The target was a hemerythrin domain-containing protein from Castellaniella, possibly a single domain of the full protein. The binding site was a largely helical surface that combined nonpolar side chains with acidic, amide and basic ones.

Target sequence: MTRIPADDPIAQLLADHTATRHQLALLADPARRAQAAAWFDGPAPEQHRILQQLLFPALIESMAGSDAVCLKGMTQGLSELGQALYQRWHAIRDHLGDATTATTALPAWIDDYQTYLQQADEELLPMASRLLDDAALDLLRQALK

Starting minibinder, 90 residues: MGHIFFQFFAPLFSGLSDEELAELRRRLRRARRRRRRQTRREIRRILRAGSGSLSARRRRRLIRRARGRSVLVDMKLKYLERYMRLRAAA

All structures and binding outcomes reported here were predicted by computation, and no affinity measurement supports them.

In the starting model, binder helices 1 and 3 lay against a nonpolar patch around target Cys70, Met74 and Met127, with salt bridges to target Asp67 and Glu123. At each step, a script introduced mutations into the best binder so far, the incumbent, and the variant was compared with it.

## Step 1: positions 72 and 78

With p.Leu72Val + p.Lys78Glu, the binder was predicted to bind far more weakly, and the starting design remained the incumbent. No reliable complex was obtained. In helix 3, Leu72 had packed against target Met63, Asp67 and Met127, while Lys78 had formed a salt bridge with target Glu123. Valine has less reach, and glutamate would set like charges together, so either could have contributed.

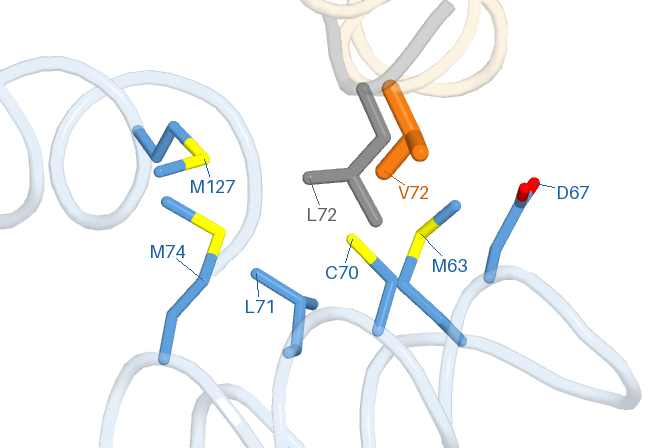
Binder p.Leu72Val near target Met63, Asp67 and Met127, with the old side chain gray, the new one orange and target residues blue. Throughout, dashed lines are the polar contacts of just the one model drawn; the text follows the consensus of the predictions, so the two can differ.

## Step 2: positions 3 and 67

The p.His3Tyr + p.Arg67Glu variant was predicted to bind more tightly and became the incumbent. In the N-terminal loop, His3 had contacted only target Gln119. The larger tyrosine kept that contact, packed against target Gly77, Leu78 and Leu81, and hydrogen-bonded to the Gly77 backbone. In helix 3, Arg67 had lacked a stable partner, whereas Glu67 grazed target Arg130. Both wider ring contact and better charge matching were plausible causes.

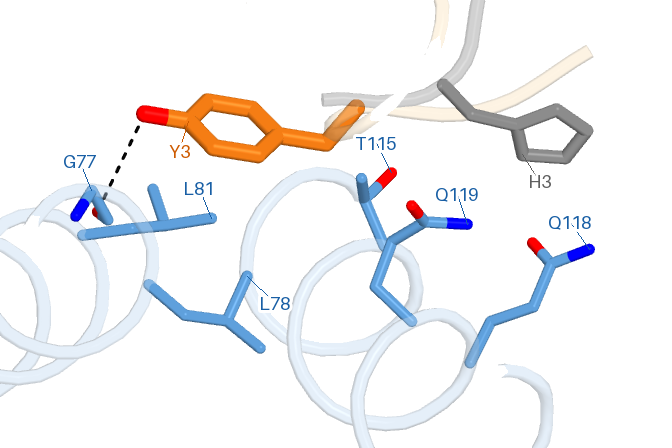
Binder p.His3Tyr beside target Gly77, Leu78, Leu81 and Gln119.

## Step 3: positions 65 and 78

Predicted binding was much weaker for p.Arg65Ile + p.Lys78Leu, which was discarded. The model gave no dependable placement. In helix 3, Arg65 had hydrogen-bonded to the backbone of target Leu131, and Lys78 had paired with target Glu123. Neither aliphatic replacement could supply such polar interactions.

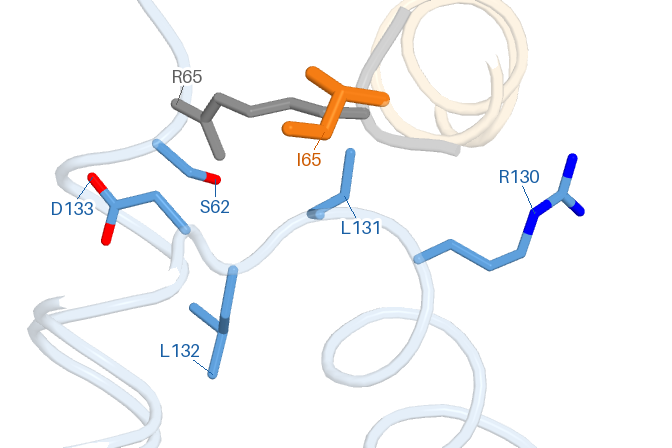
Binder p.Arg65Ile near target Arg130, Leu131 and Leu132.

## Step 4: positions 4 and 8

The p.Ile4Val + p.Phe8Ser variant was predicted to bind more weakly and was not kept. In helix 1, Phe8 had covered target Cys70, Gly73 and Met74, but serine only brushed the last two. Val4 retained the backbone hydrogen bond to target Gln119 and exchanged packing on target Met74 and Glu123 for Gly77. Glycine leaves room on a helix for a broad ring, so losing Phe8 may have left this surface poorly covered.

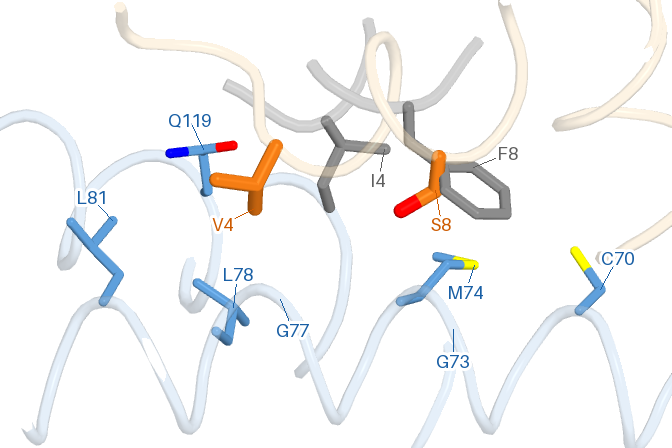
Binder p.Ile4Val + p.Phe8Ser facing target Cys70, Gly73, Met74, Gly77 and Gln119.

## Step 5: positions 58 and 68

For p.Arg58Lys + p.Gly68Glu, much weaker binding was predicted, and the incumbent stood. The variant could not be docked with confidence. Both helix 3 residues had made only marginal contact, Arg58 with target Asp134 and Gly68 with target Arg130 and Leu131. Lysine preserved the charge, whereas glutamate added bulk and charge where there had been no side chain, making crowding a possible explanation.

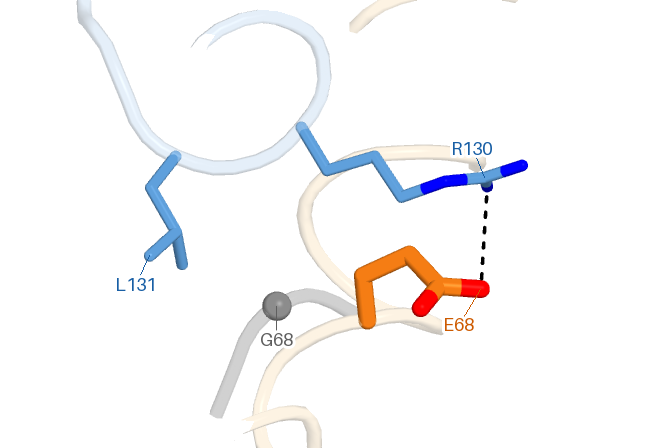
Binder p.Gly68Glu beside target Arg130 and Leu131.

## Step 6: positions 60 and 64

The binder carrying p.Arg60Gln + p.Arg64Leu was predicted to bind more tightly, and both mutations were carried forward. In helix 3, position 60 had no persistent contact before or after. Arg64 had packed against target Arg130, which Leu64 only grazed, and binder Arg65 gained packing on target Leu132. These contacts explained little, although removing positive charge near Arg130 may have eased repulsion.

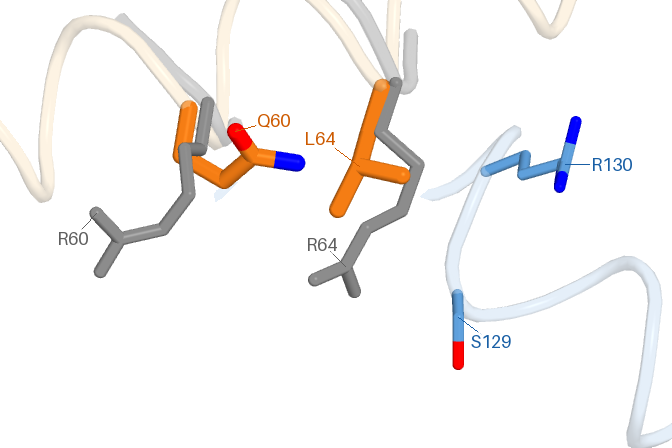
Binder p.Arg60Gln + p.Arg64Leu near target Ser129 and Arg130.

## Step 7: positions 5 and 72

Much weaker binding was predicted for p.Phe5Ser + p.Leu72Trp, and the pair was dropped. No credible binding mode emerged. Phe5, in helix 1, only skimmed target Gln119 in the incumbent, though it had packed more widely at the start. Leu72 had rested on target Asp67, Cys70 and Leu71. Serine removed nonpolar surface, and a rigid indole may have been too bulky at position 72.

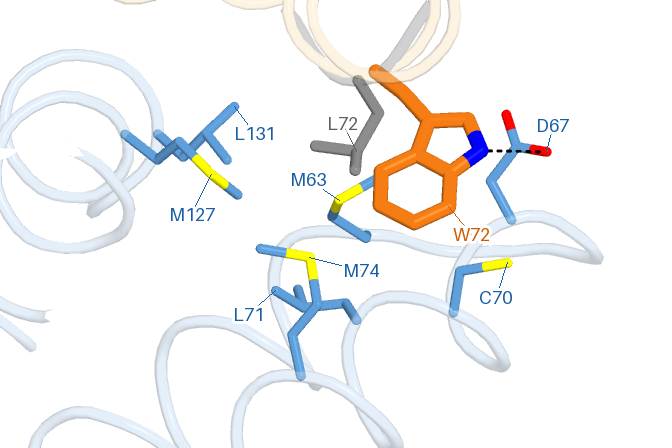
Binder p.Leu72Trp near target Asp67, Cys70, Leu71 and Met127.

## Step 8: positions 61 and 65

Predicted binding was essentially unchanged by p.Arg61Asn + p.Arg65Asn, so the incumbent was retained. In helix 3, Asn61 replaced a salt bridge to target Asp134 with a hydrogen bond. Arg65 had packed along target Leu131, Leu132 and Asp133, whereas Asn65 hydrogen-bonded to the backbone of target Arg130 and Leu132. Neutral amides apparently compensated for the arginines at this edge.

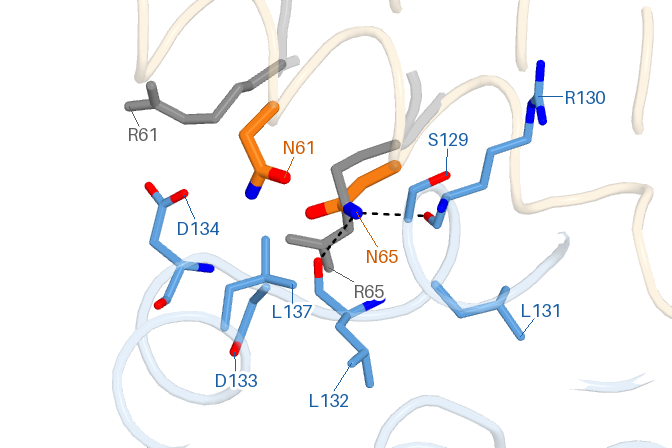
Binder p.Arg61Asn + p.Arg65Asn beside target Arg130, Leu132 and Asp134.

## Step 9: positions 9 and 65

The p.Phe9Leu + p.Arg65Ser variant was predicted to bind far more weakly and was set aside. Its position on the target was unresolved. Phe9, in helix 1, had packed on target Cys70 and Met74, and Arg65 on target Leu131 to Asp133. Leucine offers less flat surface than phenylalanine, and serine may have been too short to bond as asparagine had.

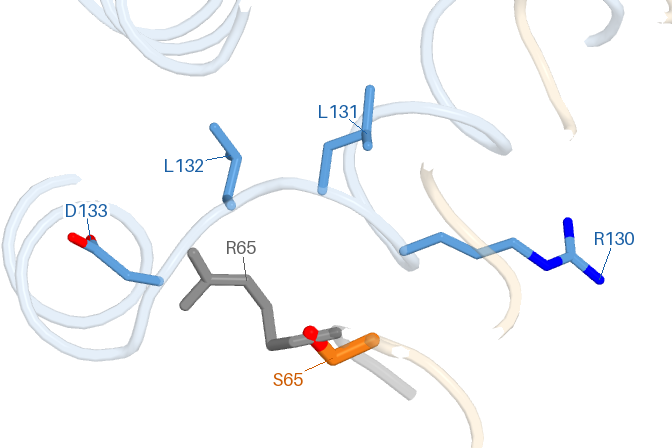
Binder p.Arg65Ser near target Leu131, Leu132 and Asp133.

## Step 10: positions 35 and 65

With p.Arg35Glu + p.Arg65Glu, predicted binding became much weaker, leaving the incumbent in place. No trustworthy complex formed in the model. Arg35, in helix 2, had made a salt bridge with target Asp67, and Arg65 had lain against target Leu131 to Asp133. Both reversals put a carboxylate near an aspartate, suggesting repulsion.

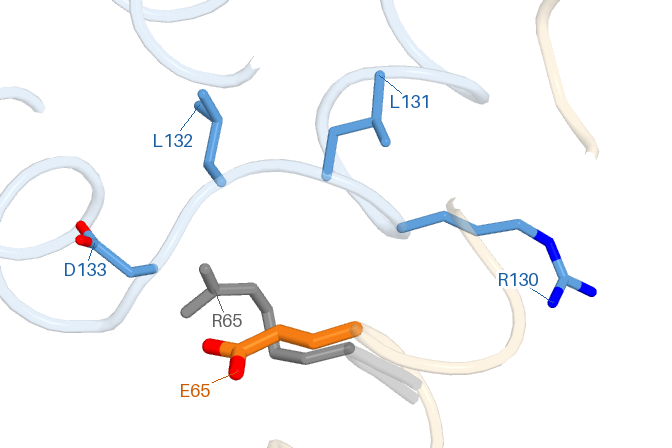
Binder p.Arg65Glu near target Leu131, Leu132 and Asp133.

## Step 11: positions 72 and 75

Tighter binding was predicted for p.Leu72Met + p.Met75Phe, which became the incumbent. In helix 3, Met72 kept leucine's contacts with target Asp67, Cys70 and Leu71 and also reached Met63 and Met127. Phe75 preserved packing on target Met74 and Met127 and added Glu123. Binder Tyr3 meanwhile lost its contacts with target Gly77 and Leu78. A flexible chain and an aromatic ring probably filled the methionine-rich patch better, though their effects were not separated.

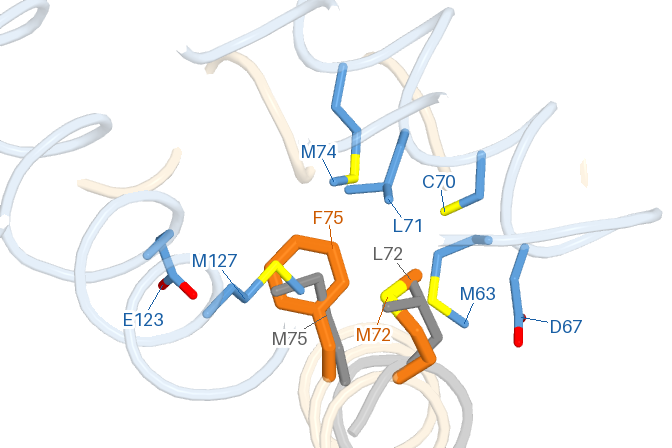
Binder p.Leu72Met + p.Met75Phe against target Met63, Cys70, Met74, Glu123 and Met127.

## Step 12: positions 2, 4 and 6

The p.Gly2Pro + p.Ile4Val + p.Phe6Asp variant was predicted to bind more tightly and replaced the incumbent. Gly2, in the loop, had grazed target Gln119, but neither Pro2 nor either residue at position 6 held a lasting contact. Val4 kept packing on target Gly77, traded Leu81 for Leu78 and made a backbone hydrogen bond to Gln119. Binder Tyr3 gained packing on target Thr115 and Gln118 and a hydrogen bond to the latter.

Proline may have stiffened the loop, and aspartate may have suited the start of helix 1. Valine's presence here also pointed to Ser8 as the likelier liability in step 4.

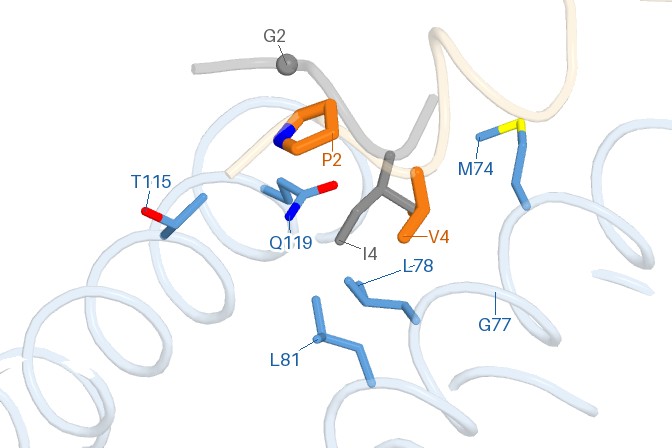
Binder p.Gly2Pro + p.Ile4Val near target Gly77, Leu78, Thr115 and Gln119.

## Step 13: positions 8 and 20

The p.Phe8Tyr + p.Glu20Gln variant was predicted to bind about as well as the incumbent and was not adopted. Tyr8 maintained packing on target Cys70 and Gly73 and added Met74. Position 20, in helix 2, stayed outside the interface. The result was consistent with position 8 favoring a ring and tolerating a hydroxyl on it.

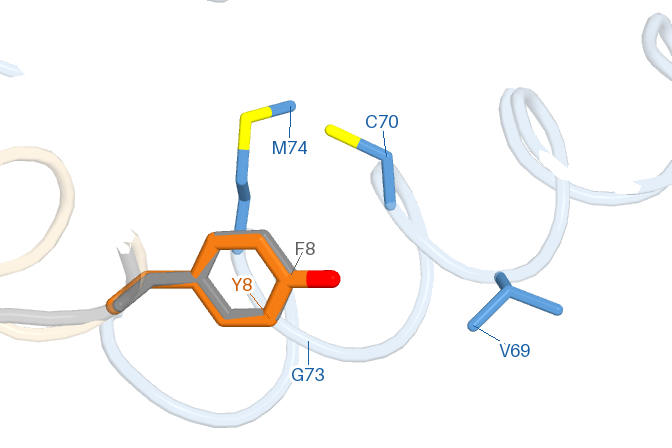
Binder p.Phe8Tyr over target Cys70, Gly73 and Met74.

## Step 14: positions 64 and 71

Predicted binding was far weaker with p.Leu64His + p.Val71Pro, and neither was kept. In the current incumbent, Leu64 packed on target Thr2, Pro5 and Arg130, whereas His64 merely brushed Arg130. Val71 had covered target Met127, Arg130 and Leu131, while Pro71 contacted Met63 and Met127. Proline may have distorted helix 3, and histidine appeared to fit leucine's niche poorly.

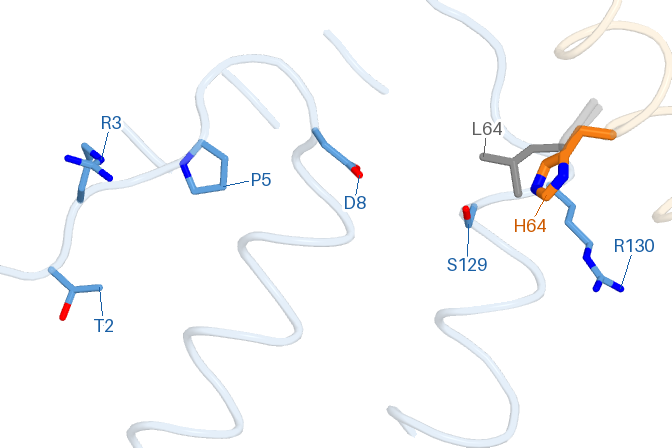
Binder p.Leu64His near target Thr2, Pro5 and Arg130.

## Step 15: positions 3 and 79

Little change in binding was predicted for p.Tyr3Asn + p.Tyr79Gln, and the incumbent stayed. Tyr3 had packed on target Thr115, Gln118 and Gln119 and hydrogen-bonded to Gln118 and Glu122, but Asn3 only skimmed Gln119. In helix 3, Gln79 lost the packing and hydrogen bond that Tyr79 had made with target Glu123. The contacts did not explain this tolerance, which suggested that both tyrosines were dispensable in this background.

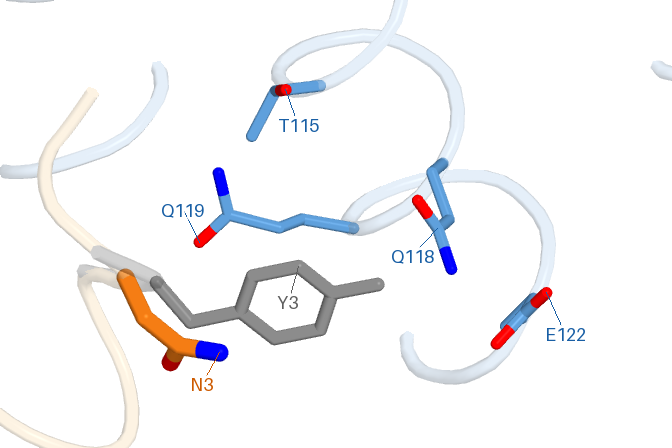
Binder p.Tyr3Asn near target Thr115, Gln118, Gln119 and Glu122.

## Step 16: positions 67 and 68

The p.Glu67Asp + p.Gly68Glu variant was predicted to bind much more weakly and was discarded. Binder Glu67 had hydrogen-bonded to the side chain and backbone of target Thr2 and formed a salt bridge with Arg130. The shorter aspartate kept only the salt bridge. Glu68 just touched target Leu131, and binder Gln60 and Arg61 lost contacts with the target's N-terminal loop. Reduced reach or crowding at position 68 may have pulled helix 3 from that loop.

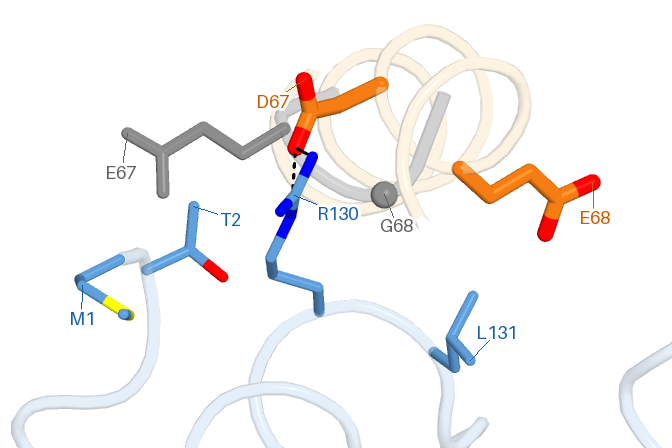
Binder p.Glu67Asp + p.Gly68Glu beside target Thr2, Arg130 and Leu131.

## Step 17: positions 58, 61 and 64

For p.Arg58Tyr + p.Arg61Tyr + p.Leu64Ile, the prediction was much weaker binding, and the incumbent was unchanged. The binder shifted, leaving all three positions without stable contacts. Arg58 had paired with target Asp134, and Arg61 with target Asp8 while also contacting Ser129 and Leu137. Leu64 had packed on target Thr2, Pro5 and Arg130. Tyrosines cannot form those salt bridges, and β-branched isoleucine may have fitted less well.

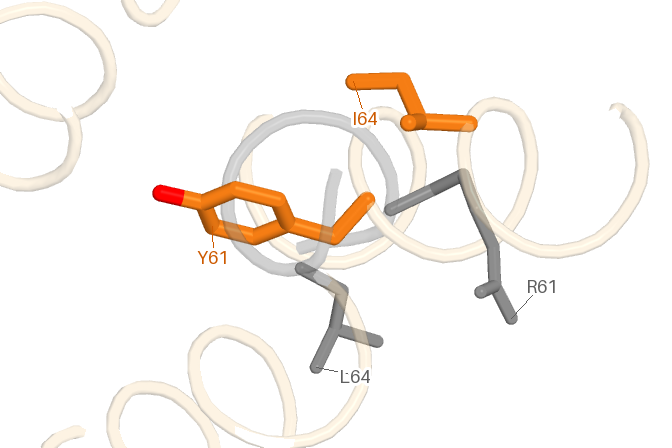
Binder p.Arg61Tyr + p.Leu64Ile, with the earlier binder overlaid on the variant and no target residues drawn.

## Step 18: positions 4, 5 and 67

Far weaker binding was predicted with p.Val4Ser + p.Phe5Thr + p.Glu67Arg, and the variant was dropped. It had no well-defined placement. Val4 had packed on target Gly77 and Leu78, and Phe5 on target Met74, Gln119, Glu123 and Leu124. Small polar residues probably stripped this nonpolar cover, while arginine at 67 would replace attraction to target Arg130 with repulsion.

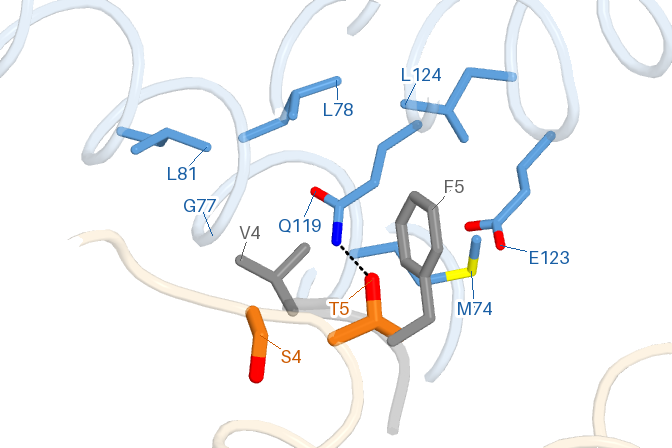
Binder p.Val4Ser + p.Phe5Thr near target Met74, Gly77, Leu78, Gln119 and Leu124.

## Step 19: positions 5 and 68

The binder with p.Phe5Met + p.Gly68Asp was predicted to bind far more weakly and was not retained. No reliable complex was found. Methionine stayed nonpolar but lacked the ring that had packed on target Met74, Gln119, Glu123 and Leu124. Aspartate added a charged side chain where Gly68 had skirted target Arg130 and Leu131. Either lost shape fit or crowding could have been responsible.

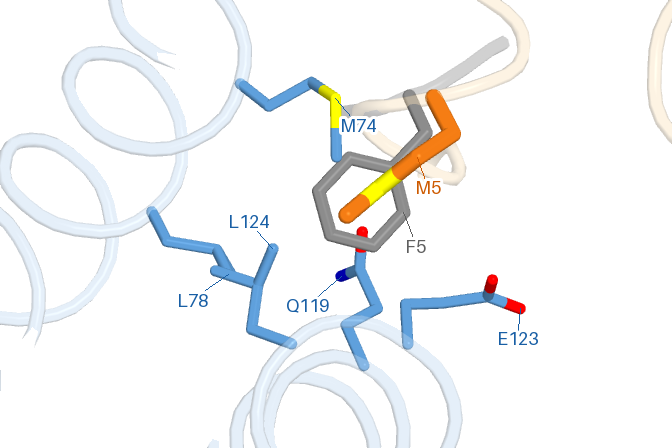
Binder p.Phe5Met near target Met74, Gln119, Glu123 and Leu124.

## Final design

The best design was the incumbent from step 12, which was predicted to bind far more tightly than the start, with a confidently modelled interface. It carried p.Gly2Pro + p.His3Tyr + p.Ile4Val + p.Phe6Asp + p.Arg60Gln + p.Arg64Leu + p.Arg67Glu + p.Leu72Met + p.Met75Phe.

Final sequence: MPYVFDQFFAPLFSGLSDEELAELRRRLRRARRRRRRQTRREIRRILRAGSGSLSARRRQRLILRAEGRSVMVDFKLKYLERYMRLRAAA

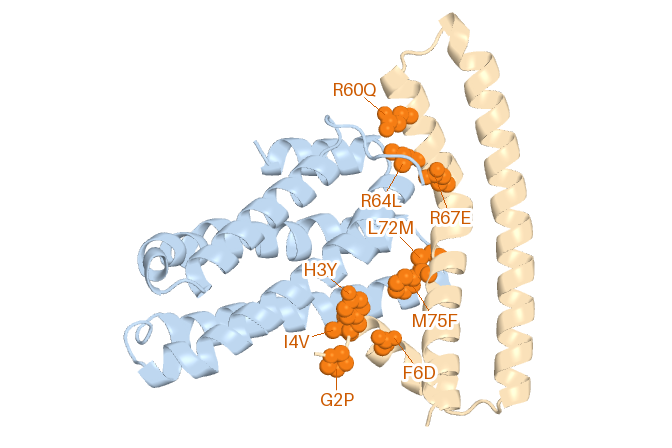
The final complex, with the target pale blue, the binder pale orange and side chains differing from the start as orange spheres.

## What the predictions favored

Because mutations were always combined, the preferences at individual positions remained inferences. The predictions favored nonpolar cover of target Cys70, Gly73, Met74, Leu124 and Met127, supplied by aromatic rings at binder positions 5, 8, 9 and 75, valine at 71 and flexible methionine at 72. A modest aliphatic residue at binder position 4 suited target Gly77 and Leu78.

Around that patch, the models favored matched charges: binder Lys78 with target Glu123, binder Glu67 reaching target Arg130 and Thr2, and basic binder residues facing target Asp7, Asp8, Asp67 and Asp134. Binder Leu64 fitted between Arg130 and the target's N-terminal loop. Asparagines were tolerated together at binder positions 61 and 65, and the tyrosines at 3 and 79 appeared replaceable.

The predictions argued against small polar residues at binder positions 4, 5 and 8, valine or tryptophan at 72, proline at 71, acidic residues in place of Gly68, removal of the charge at 78, and carboxylates facing the target's acidic side chains.